# Side-chain swaps in a nanobody against an iron-molybdenum cofactor biosynthesis protein

The target is the dinitrogenase iron-molybdenum cofactor biosynthesis protein from Desulfovibrionaceae.

Target sequence: MQQRILIPILDNEIAPRFDLATDVLIISLVWVDGKIVDREDKVVVLDHPSPEAVCRLVIVHTVNTVICGGIEGEYYDFLVWKGAEVIDDVVGSTADAMSVLLAGELESGMILQRGDSW

Starting nanobody, numbered sequentially along the chain: EVQLLESGGGLVQPGGSLRLSCAASGRTASDLNMGWFRQAPGKGREFVATIRRVRGSTYYGDSVKGRFTISRDNSKNTAYLQMNSLRAEDTAVYYCAAAPPFIRSIMREGNVEYWGQGTQVTVSS

Computed backbone of the complex, before any changes:
């Protein structure tokens, strides 16, 4: 069973704005018997910001989960209509977001920081 | 590999109650989301309920919300479906289903990794 996660990024961080990102991280996970047995990461680089292009990547790659920062309602609604779960308004690194997602705890609006700083 | 075995089906009068069990063999029932689907004669398979591995969150189909309760006992690798206030339209073959834990809400048929063989529930006077 495959899970595909899409994250608009800026360097190693979740991009603050969905509509302004040019780098898109796509993480493919293979699940067998409730365990991850394979992971593949790739970055798609856009020539310019294009939320429409990001939405097309969600469709083309059969993305299950979108993790992003701020997203305008029309793109949010489109992605949900296409069957993706959108976890928006997340602040932090992609590594931290994936850690919290895989623990089953990631929610919209989370600020992901080490416990000793904000 | 996981195998799912349903039990507890049978004949019940309208307004009655029935409890279904789904025993999972193999080590992985506690690693999977568990759920129930049903198929009435001449209809497609309909989502009934799911209970997540993480936090035990539950989700129900609209037609059963408020009447059915899903639970699980991880020490026995068993999921349960308590069906109350049964109606004739609840008559169906009920299938246990297991899905990967990344499914965070209702199950879709395409998300199901393992199916049980089904148990008949008949609601009739």
């Amino acid at each position: 069973m495959q899970q595909r996660i899409l994250i608009p990024i800026l360097d190693n961080e979740i991009a603050p704005r969905f509509d302004l990102a040019t780098d898109v991280l796509i993480i493919s996970l293979v699940w067998v018997d409730g365990k991850i047995v394979d992971r593949e990461d790739k970055v798609v680089v856009l020539d310019h910001p294009s939320p429409e292009a990001v939405c097309r990547l969600v469709i083309v790659h059969t993305v299950n989960t979108v993790i992003c920062g701020g997203i305008e309602g029309e793109y949010y609604d489109f992605l949900v209509w296409k069957g993706a779960e959108v976890i928006d308004d997340v602040v932090g690194s992609t590594a931290d977001a994936m850690s919290v997602l895989l623990a089953g705890e990631l929610e919209s609006g989370m600020i992901l920081q080490r416990g000793d700083s904000w | 590999e996981v195998q799912l075995l349903e039990s507890g089906g049978g004949l019940v009068q309208p307004g009655g109650s029935l409890r279904l069990s789904c025993a999972a063999s193999g080590r992985t029932a506690s690693d999977l989301n568990m759920g129930w689907f049903r198929q009435a004669p001449g209809k497609g398979r309909e989502f009934v309920a799911t209970i997540r591995r993480v936090r035990g969150s539950t989700y129900y189909g609209d037609s059963v919300k408020g009447r059915f309760t899903i639970s699980r006992d991880n020490s026995k690798n068993t999921a349960y479906l308590q069906m109350n206030s049964l109606r004739a339209e609840d008559t169906a073959v009920y299938y246990c289903a297991a899905a990967p834990p990344f499914i965070r809400s209702i199950m879709r048929e395409g998300n199901v990794e393992y199916w049980g063989q089904g148990t008949q529930v008949t609601v009739s006077s």

All structures and binding effects described here are computed predictions, not experimental findings.

## Round 1: position 55

Binding-wise, the nanobody's Arg55 to Met variant is predicted to be impaired relative to the template, meaning the best design so far. In the starting design, this CDR2 arginine forms salt bridges with the target's Glu105 and Glu107. Methionine is long but uncharged, and the variant cannot be placed reliably on the target, which suggests that this acidic loop needs a positive partner. The starting design remains the template.

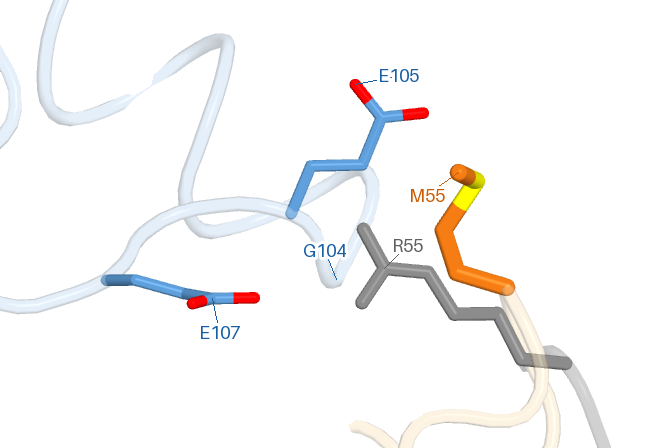
Arg55 to Met near target Gly104, Glu105 and Glu107, with the old side chain gray, the new one orange and target residues blue. In every panel, a dashed line is a polar contact in that particular model; the text counts only contacts that most of the models share.

## Round 2: positions 104, 105 and 108

Swapping Arg104 to Ile, Ser105 to Arg and Arg108 to Lys, all in CDR3, probably leaves the binder holding the target less tightly. Binder Arg104 lies against target Glu85 and Ile87, forms a salt bridge with Glu85 and hydrogen-bonds to the Leu106 backbone. Ser105 and Arg108 have no lasting contacts. Isoleucine cannot make those polar bonds, but with no dependable model of the complex, blame cannot be assigned. The swaps are dropped.

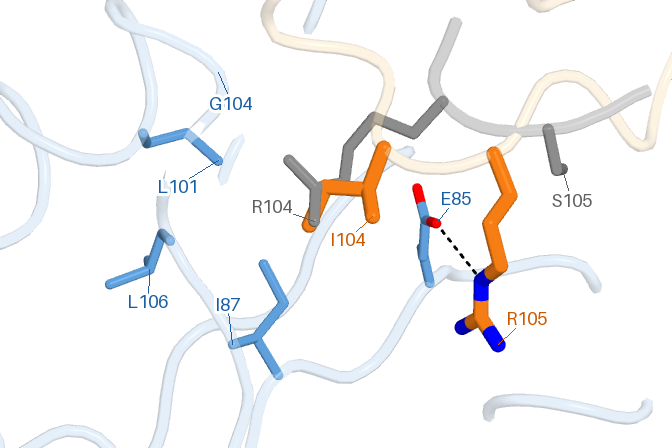
Arg104 to Ile and Ser105 to Arg, with target Glu85, Ile87 and Leu106.

## Round 3: positions 101, 108 and 110

With Pro101 to Leu, Arg108 to Lys and Gly110 to Ser in CDR3, predicted binding is stronger than for the template. Proline rested on target Trp31 and Gly34, whereas leucine meets Ala103 in a helix. Binder Lys108 gains a hydrogen bond to the target's Gly83 backbone, and Ser110, like the glycine before it, only grazes Met1.

The whole binder shifts. CDR1 loses its contacts with target Asp33 and Gly34, while binder Arg52 gains a salt bridge with Glu107, Val54 meets Glu105 and Phe102 reaches Ile36. The benefit may come from this reseating rather than any one side chain. All three swaps enter the template.

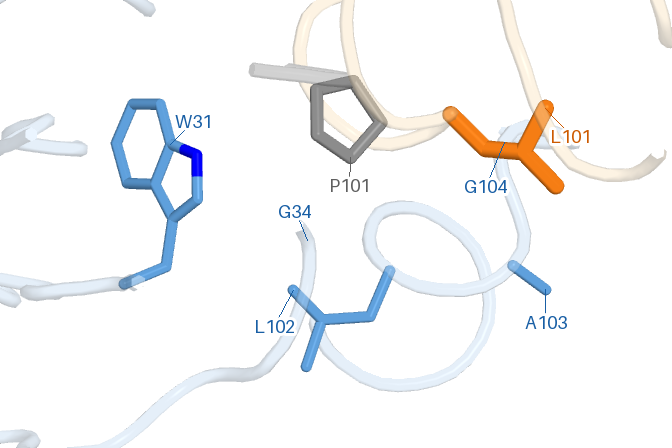
Pro101 to Leu, with target Trp31, Gly34 and Ala103.

## Round 4: positions 28 and 105

The binder with Thr28 to Tyr and Ser105 to Arg is a weaker predicted hit than the template. In CDR1, Thr28 has no steady partner, while tyrosine reaches target Lys35. Arg105 turns a glancing contact with target Glu85 into a salt bridge. Elsewhere, binder Phe102 gains target Gln3, and Arg104 loses target Leu101. These mostly favorable-looking changes do not explain the decline. Neither swap is kept.

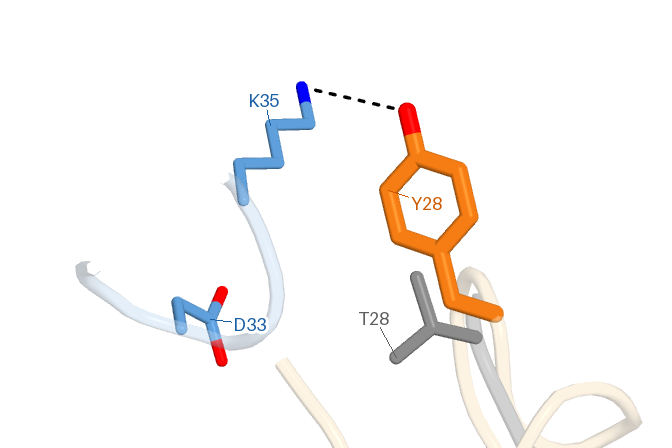
Thr28 to Tyr beside target Asp33 and Lys35.

## Round 5: positions 28, 55 and 104

Combining Thr28 to Tyr, Arg55 to Lys and Arg104 to Ile is expected to lower affinity sharply. In this template, Thr28 and Arg55 contribute little contact, but Arg104 forms salt bridges with target Glu85 and Glu107, bonds to the Leu106 backbone and touches Ile87 and Leu101. The variant has no trustworthy bound arrangement. Removing that charge may be costly in this setting, although the swaps are not separated. The template stands.

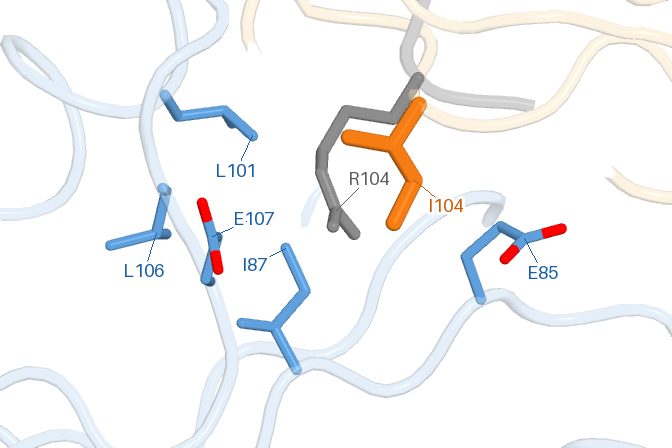
Arg104 to Ile among target Glu85, Ile87, Leu101, Leu106 and Glu107.

## Round 6: positions 105 and 113

The variant with Ser105 to Arg and Glu113 to Ala is predicted to bind far better. Arg105 lies along target Glu85 and forms a salt bridge with it. At the end of CDR3, Glu113 made hydrogen bonds to target Trp31 and the backbone of Asp33 and Gly34, but also held its negative charge close to Asp33. Alanine gives up those bonds, removes the repulsion and nestles against Met1 and Trp31.

Relieving like charges plausibly outweighs the lost bonds. Arg105 also appeared in the weaker round 4 variant, which hints that alanine matters, but neither swap is tested alone. Both enter the template.

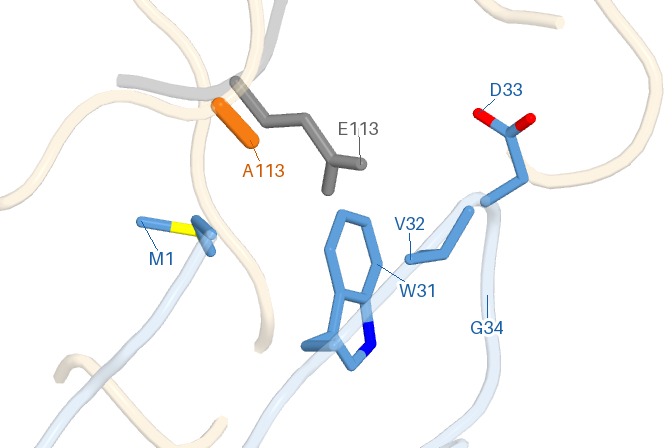
Glu113 to Ala, with target Met1, Trp31, Asp33 and Gly34.

## Round 7: positions 101 and 110

Leu101 to Phe together with Ser110 to Asn probably leaves the binder gripping much less tightly. The binder's Leu101 touches target Ala103, and Ser110 now makes a backbone hydrogen bond to Gln3. Both replacements are larger and may crowd these contacts, but the variant's placement is too uncertain to tell. Both are discarded.

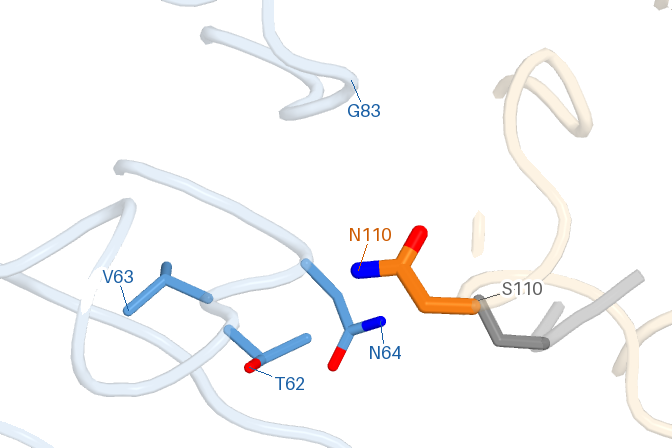
Ser110 to Asn near target Thr62, Val63, Asn64 and Gly83.

## Round 8: position 102

With Phe102 to Val in place, modelled binding is far weaker than for the template. This CDR3 ring sits among target Gln3, Leu29, Trp31, Leu101 and Leu102, a largely hydrophobic patch spanning strands and helix. Valine is also nonpolar but much smaller, and no convincing complex emerges. Since this swap is made alone, it points to phenylalanine as an anchor, probably because the ring fills the patch. Phe102 stays.

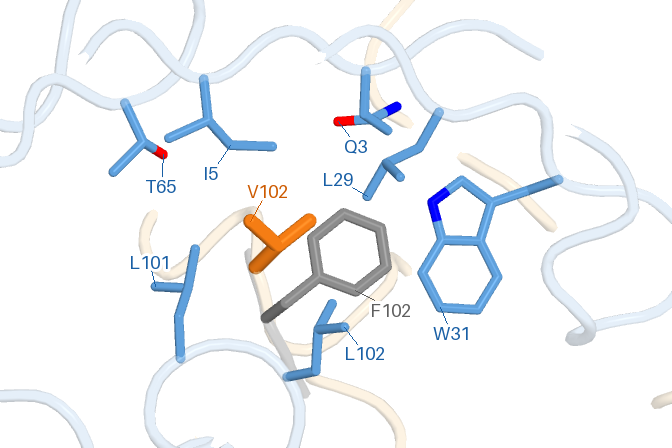
Phe102 to Val, with target Gln3, Leu29, Trp31, Leu101 and Leu102.

## Round 9: positions 101, 102 and 114

The binder with Leu101 to Ile, Phe102 to Tyr and Tyr114 to Ala is a much weaker predicted hit. Isoleucine changes the branching beside target Ala103, and tyrosine brings a hydroxyl to the hydrophobic patch. Alanine removes the Tyr114 side chain, which leans on target Trp31 and hydrogen-bonds to Asp33. Any of these could hurt, and the binder finds no clear seat. The template is retained.

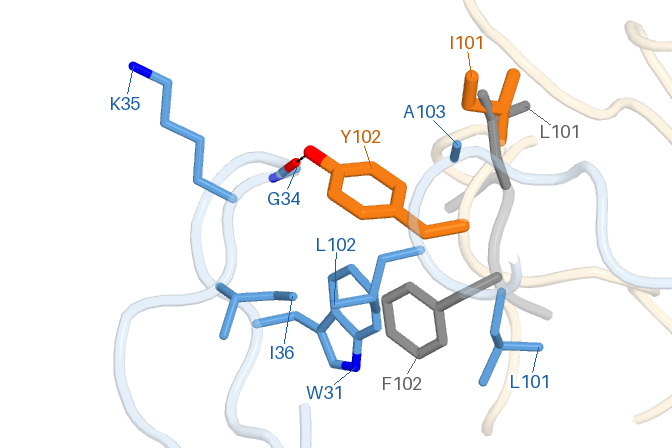
Phe102 to Tyr and Leu101 to Ile near target Trp31, Leu101, Leu102 and Ala103.

## Round 10: positions 55 and 102

Arg55 to Lys with Phe102 to Val is expected to reduce affinity greatly. Arg55 has a salt bridge with target Glu107, whereas lysine only rests against Glu105. Val102 still occupies the hydrophobic patch, exchanging target Gln3 for Ile5, but neighboring binder residues Leu101 and Ile103 lose Ala103 and Met1, and Thr28 loses Gly34. Round 8 suggests that valine alone could account for the drop, perhaps by unsettling the surrounding loop. Neither swap is carried forward.

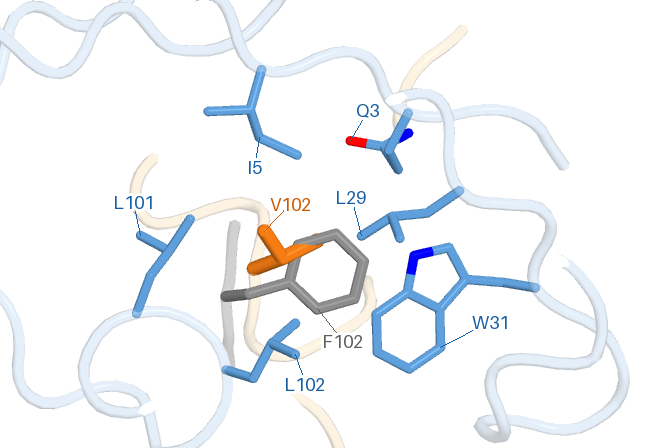
Phe102 to Val, with target Gln3, Ile5, Leu29, Trp31, Leu101 and Leu102.

## Round 11: position 52

In predicted binding, the Arg52 to Ile variant is severely impaired. This CDR2 arginine hydrogen-bonds to the target's Gly104 backbone and forms a salt bridge with Glu107. An isoleucine side chain can do neither, and the complex becomes uncertain. The target loop appears to need a long hydrogen-bond donor here, so Arg52 stays.

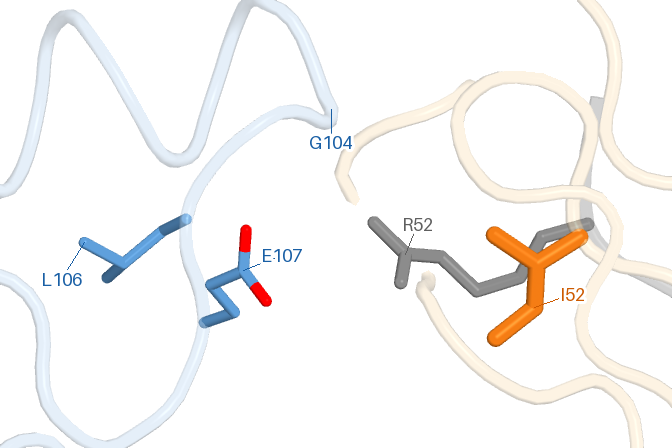
Arg52 to Ile beside target Gly104, Leu106 and Glu107.

## Round 12: positions 52, 111 and 114

Arg52 to Pro, Asn111 to Phe and Tyr114 to Asn probably leave the binder attached far less tightly. Proline cannot supply the bonds of Arg52, and asparagine lacks the ring that Tyr114 lays on target Trp31. Phenylalanine adds bulk in CDR3 where Asn111 merely brushes target Met1, Gln3 and Asn64. No reliable placement results. Losing Arg52 may suffice, as in round 11, so little is learned about the other swaps. All are dropped.

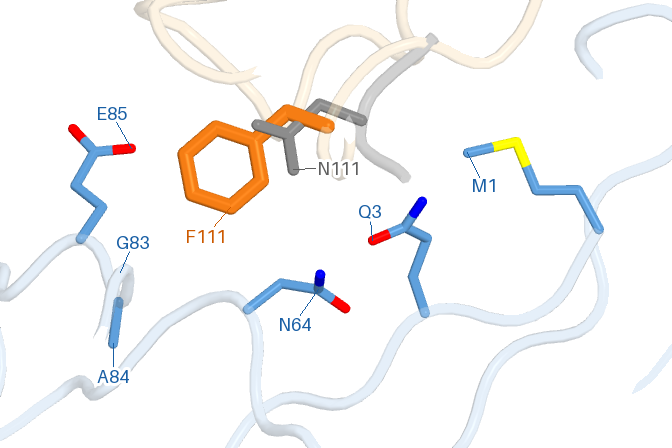
Asn111 to Phe, with target Met1, Gln3, Asn64 and Glu85.

## Round 13: positions 55, 102 and 114

With Arg55 to Pro, Phe102 to Val and Tyr114 to Asn, computed binding is much weaker than for the template. The swaps remove the charge facing target Glu107, the ring in the hydrophobic patch and the ring beside Trp31. The model settles on no firm arrangement. Val102 is already damaging alone, so the cost of the others is unknown. The template is unchanged.

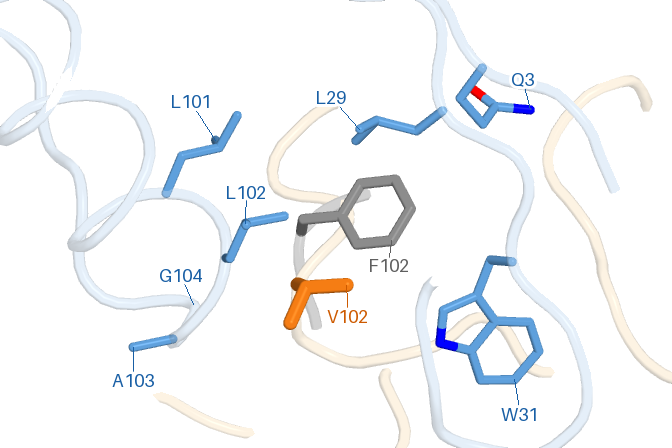
Phe102 to Val, with the variant laid onto the template's pose near target Leu29, Trp31, Leu101 and Leu102.

## Round 14: positions 100 and 110

The binder with Pro100 to Leu and Ser110 to Trp is predicted to be a far weaker hit. Pro100 rests on target Met1 and Trp31 and may brace CDR3, while Ser110 makes its backbone bond to Gln3. Leucine loosens the backbone and tryptophan demands much more room. As in round 7, enlarging residue 110 accompanies an ill-defined complex, but again a second swap clouds the cause. Both are set aside.

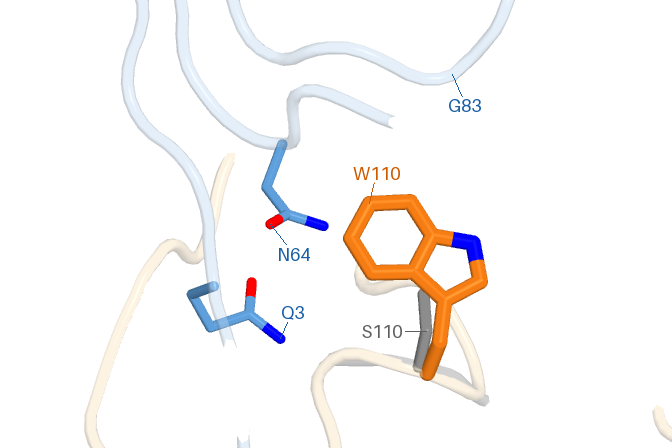
Ser110 to Trp, with the variant laid onto the template's pose near target Gln3, Asn64 and Gly83.

## Round 15: position 104

Arg104 to Ile in the binder is expected to raise affinity. Isoleucine keeps the contacts with target Glu85 and Ile87 while giving up salt bridges to Glu85 and Glu107. CDR2 adjusts: Arg52 trades its Glu107 salt bridge for a hydrogen bond to the Leu106 backbone, Arg55 bonds to the Glu105 backbone, and Val54 regains Gly104.

With binder Arg105 pairing with Glu85, position 104 may be free to offer a nonpolar surface to Ile87. Arg105 cannot be the whole explanation, because the weaker round 2 variant had both residues, though it lacked Leu101, Ser110 and Ala113. The swap's value evidently depends on its surroundings. Ile104 enters the template.

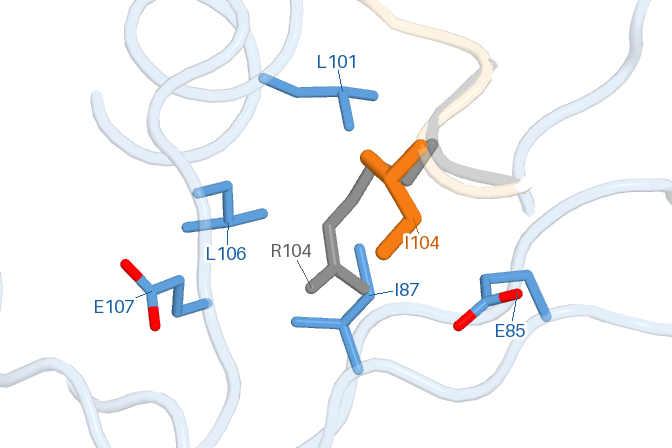
Arg104 to Ile, with target Glu85, Ile87, Leu106 and Glu107.

## Round 16: positions 28 and 55

Binding-wise, the variant with Thr28 to Tyr and Arg55 to Lys is predicted to be essentially unchanged. Tyrosine extends threonine's contact with target Gly34 to Asp33 and Lys35. Lysine loses the Glu105 backbone bond but keeps the Glu107 salt bridge, so positive charge may be enough here. This variant differs from the much weaker one of round 5 only by Arg105 and Ala113, underlining that pair's importance. With no clear gain, the template stays.

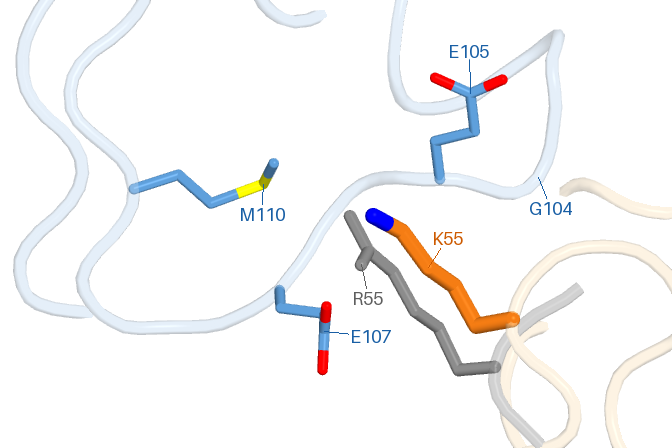
Arg55 to Lys near target Glu105, Glu107 and Met110.

## What the target asks of a binder

The best design is that of round 15, carrying Pro101 to Leu, Arg104 to Ile, Ser105 to Arg, Arg108 to Lys, Gly110 to Ser and Glu113 to Ala. It is predicted to bind far better than the starting nanobody, with moderate confidence in the interface.

Final sequence: EVQLLESGGGLVQPGGSLRLSCAASGRTASDLNMGWFRQAPGKGREFVATIRRVRGSTYYGDSVKGRFTISRDNSKNTAYLQMNSLRAEDTAVYYCAAAPLFIIRIMKESNVAYWGQGTQVTVSS

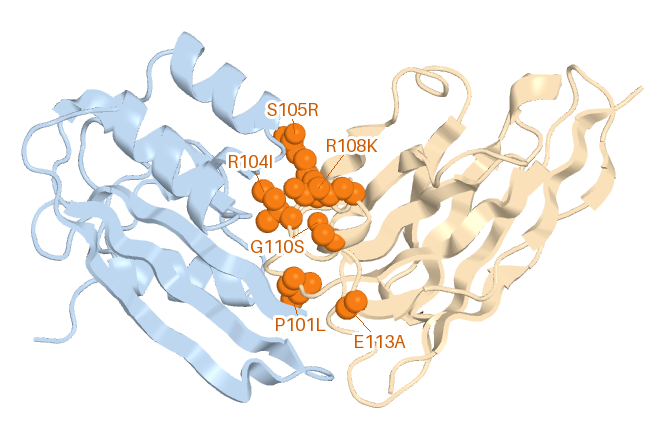
The final complex, with the target pale blue, the binder pale orange and side chains that differ from the start as orange spheres.

The predictions favor a hydrophobic CDR3 center flanked by positive side chains. Binder Phe102 fills the patch around target Leu29, Trp31, Leu101 and Leu102, with binder Leu101 against Ala103 and Pro100, Ala113 and Tyr114 around Trp31. Binder Arg105 pairs with target Glu85 and Lys108 bonds to the Gly83 backbone, while Ile104 suits target Ile87 once the other CDR3 swaps are present. The target loop from Gly104 to Glu107 is best served by arginine at binder position 52 and arginine, or possibly lysine, at 55.

The predictions argue against shrinking Phe102 or putting nonpolar residues at 52 or 55. More tentatively, since the evidence comes from combined swaps, they discourage an acidic residue at 113 near target Asp33, a bulkier one at 110, and removal of the Tyr114 ring.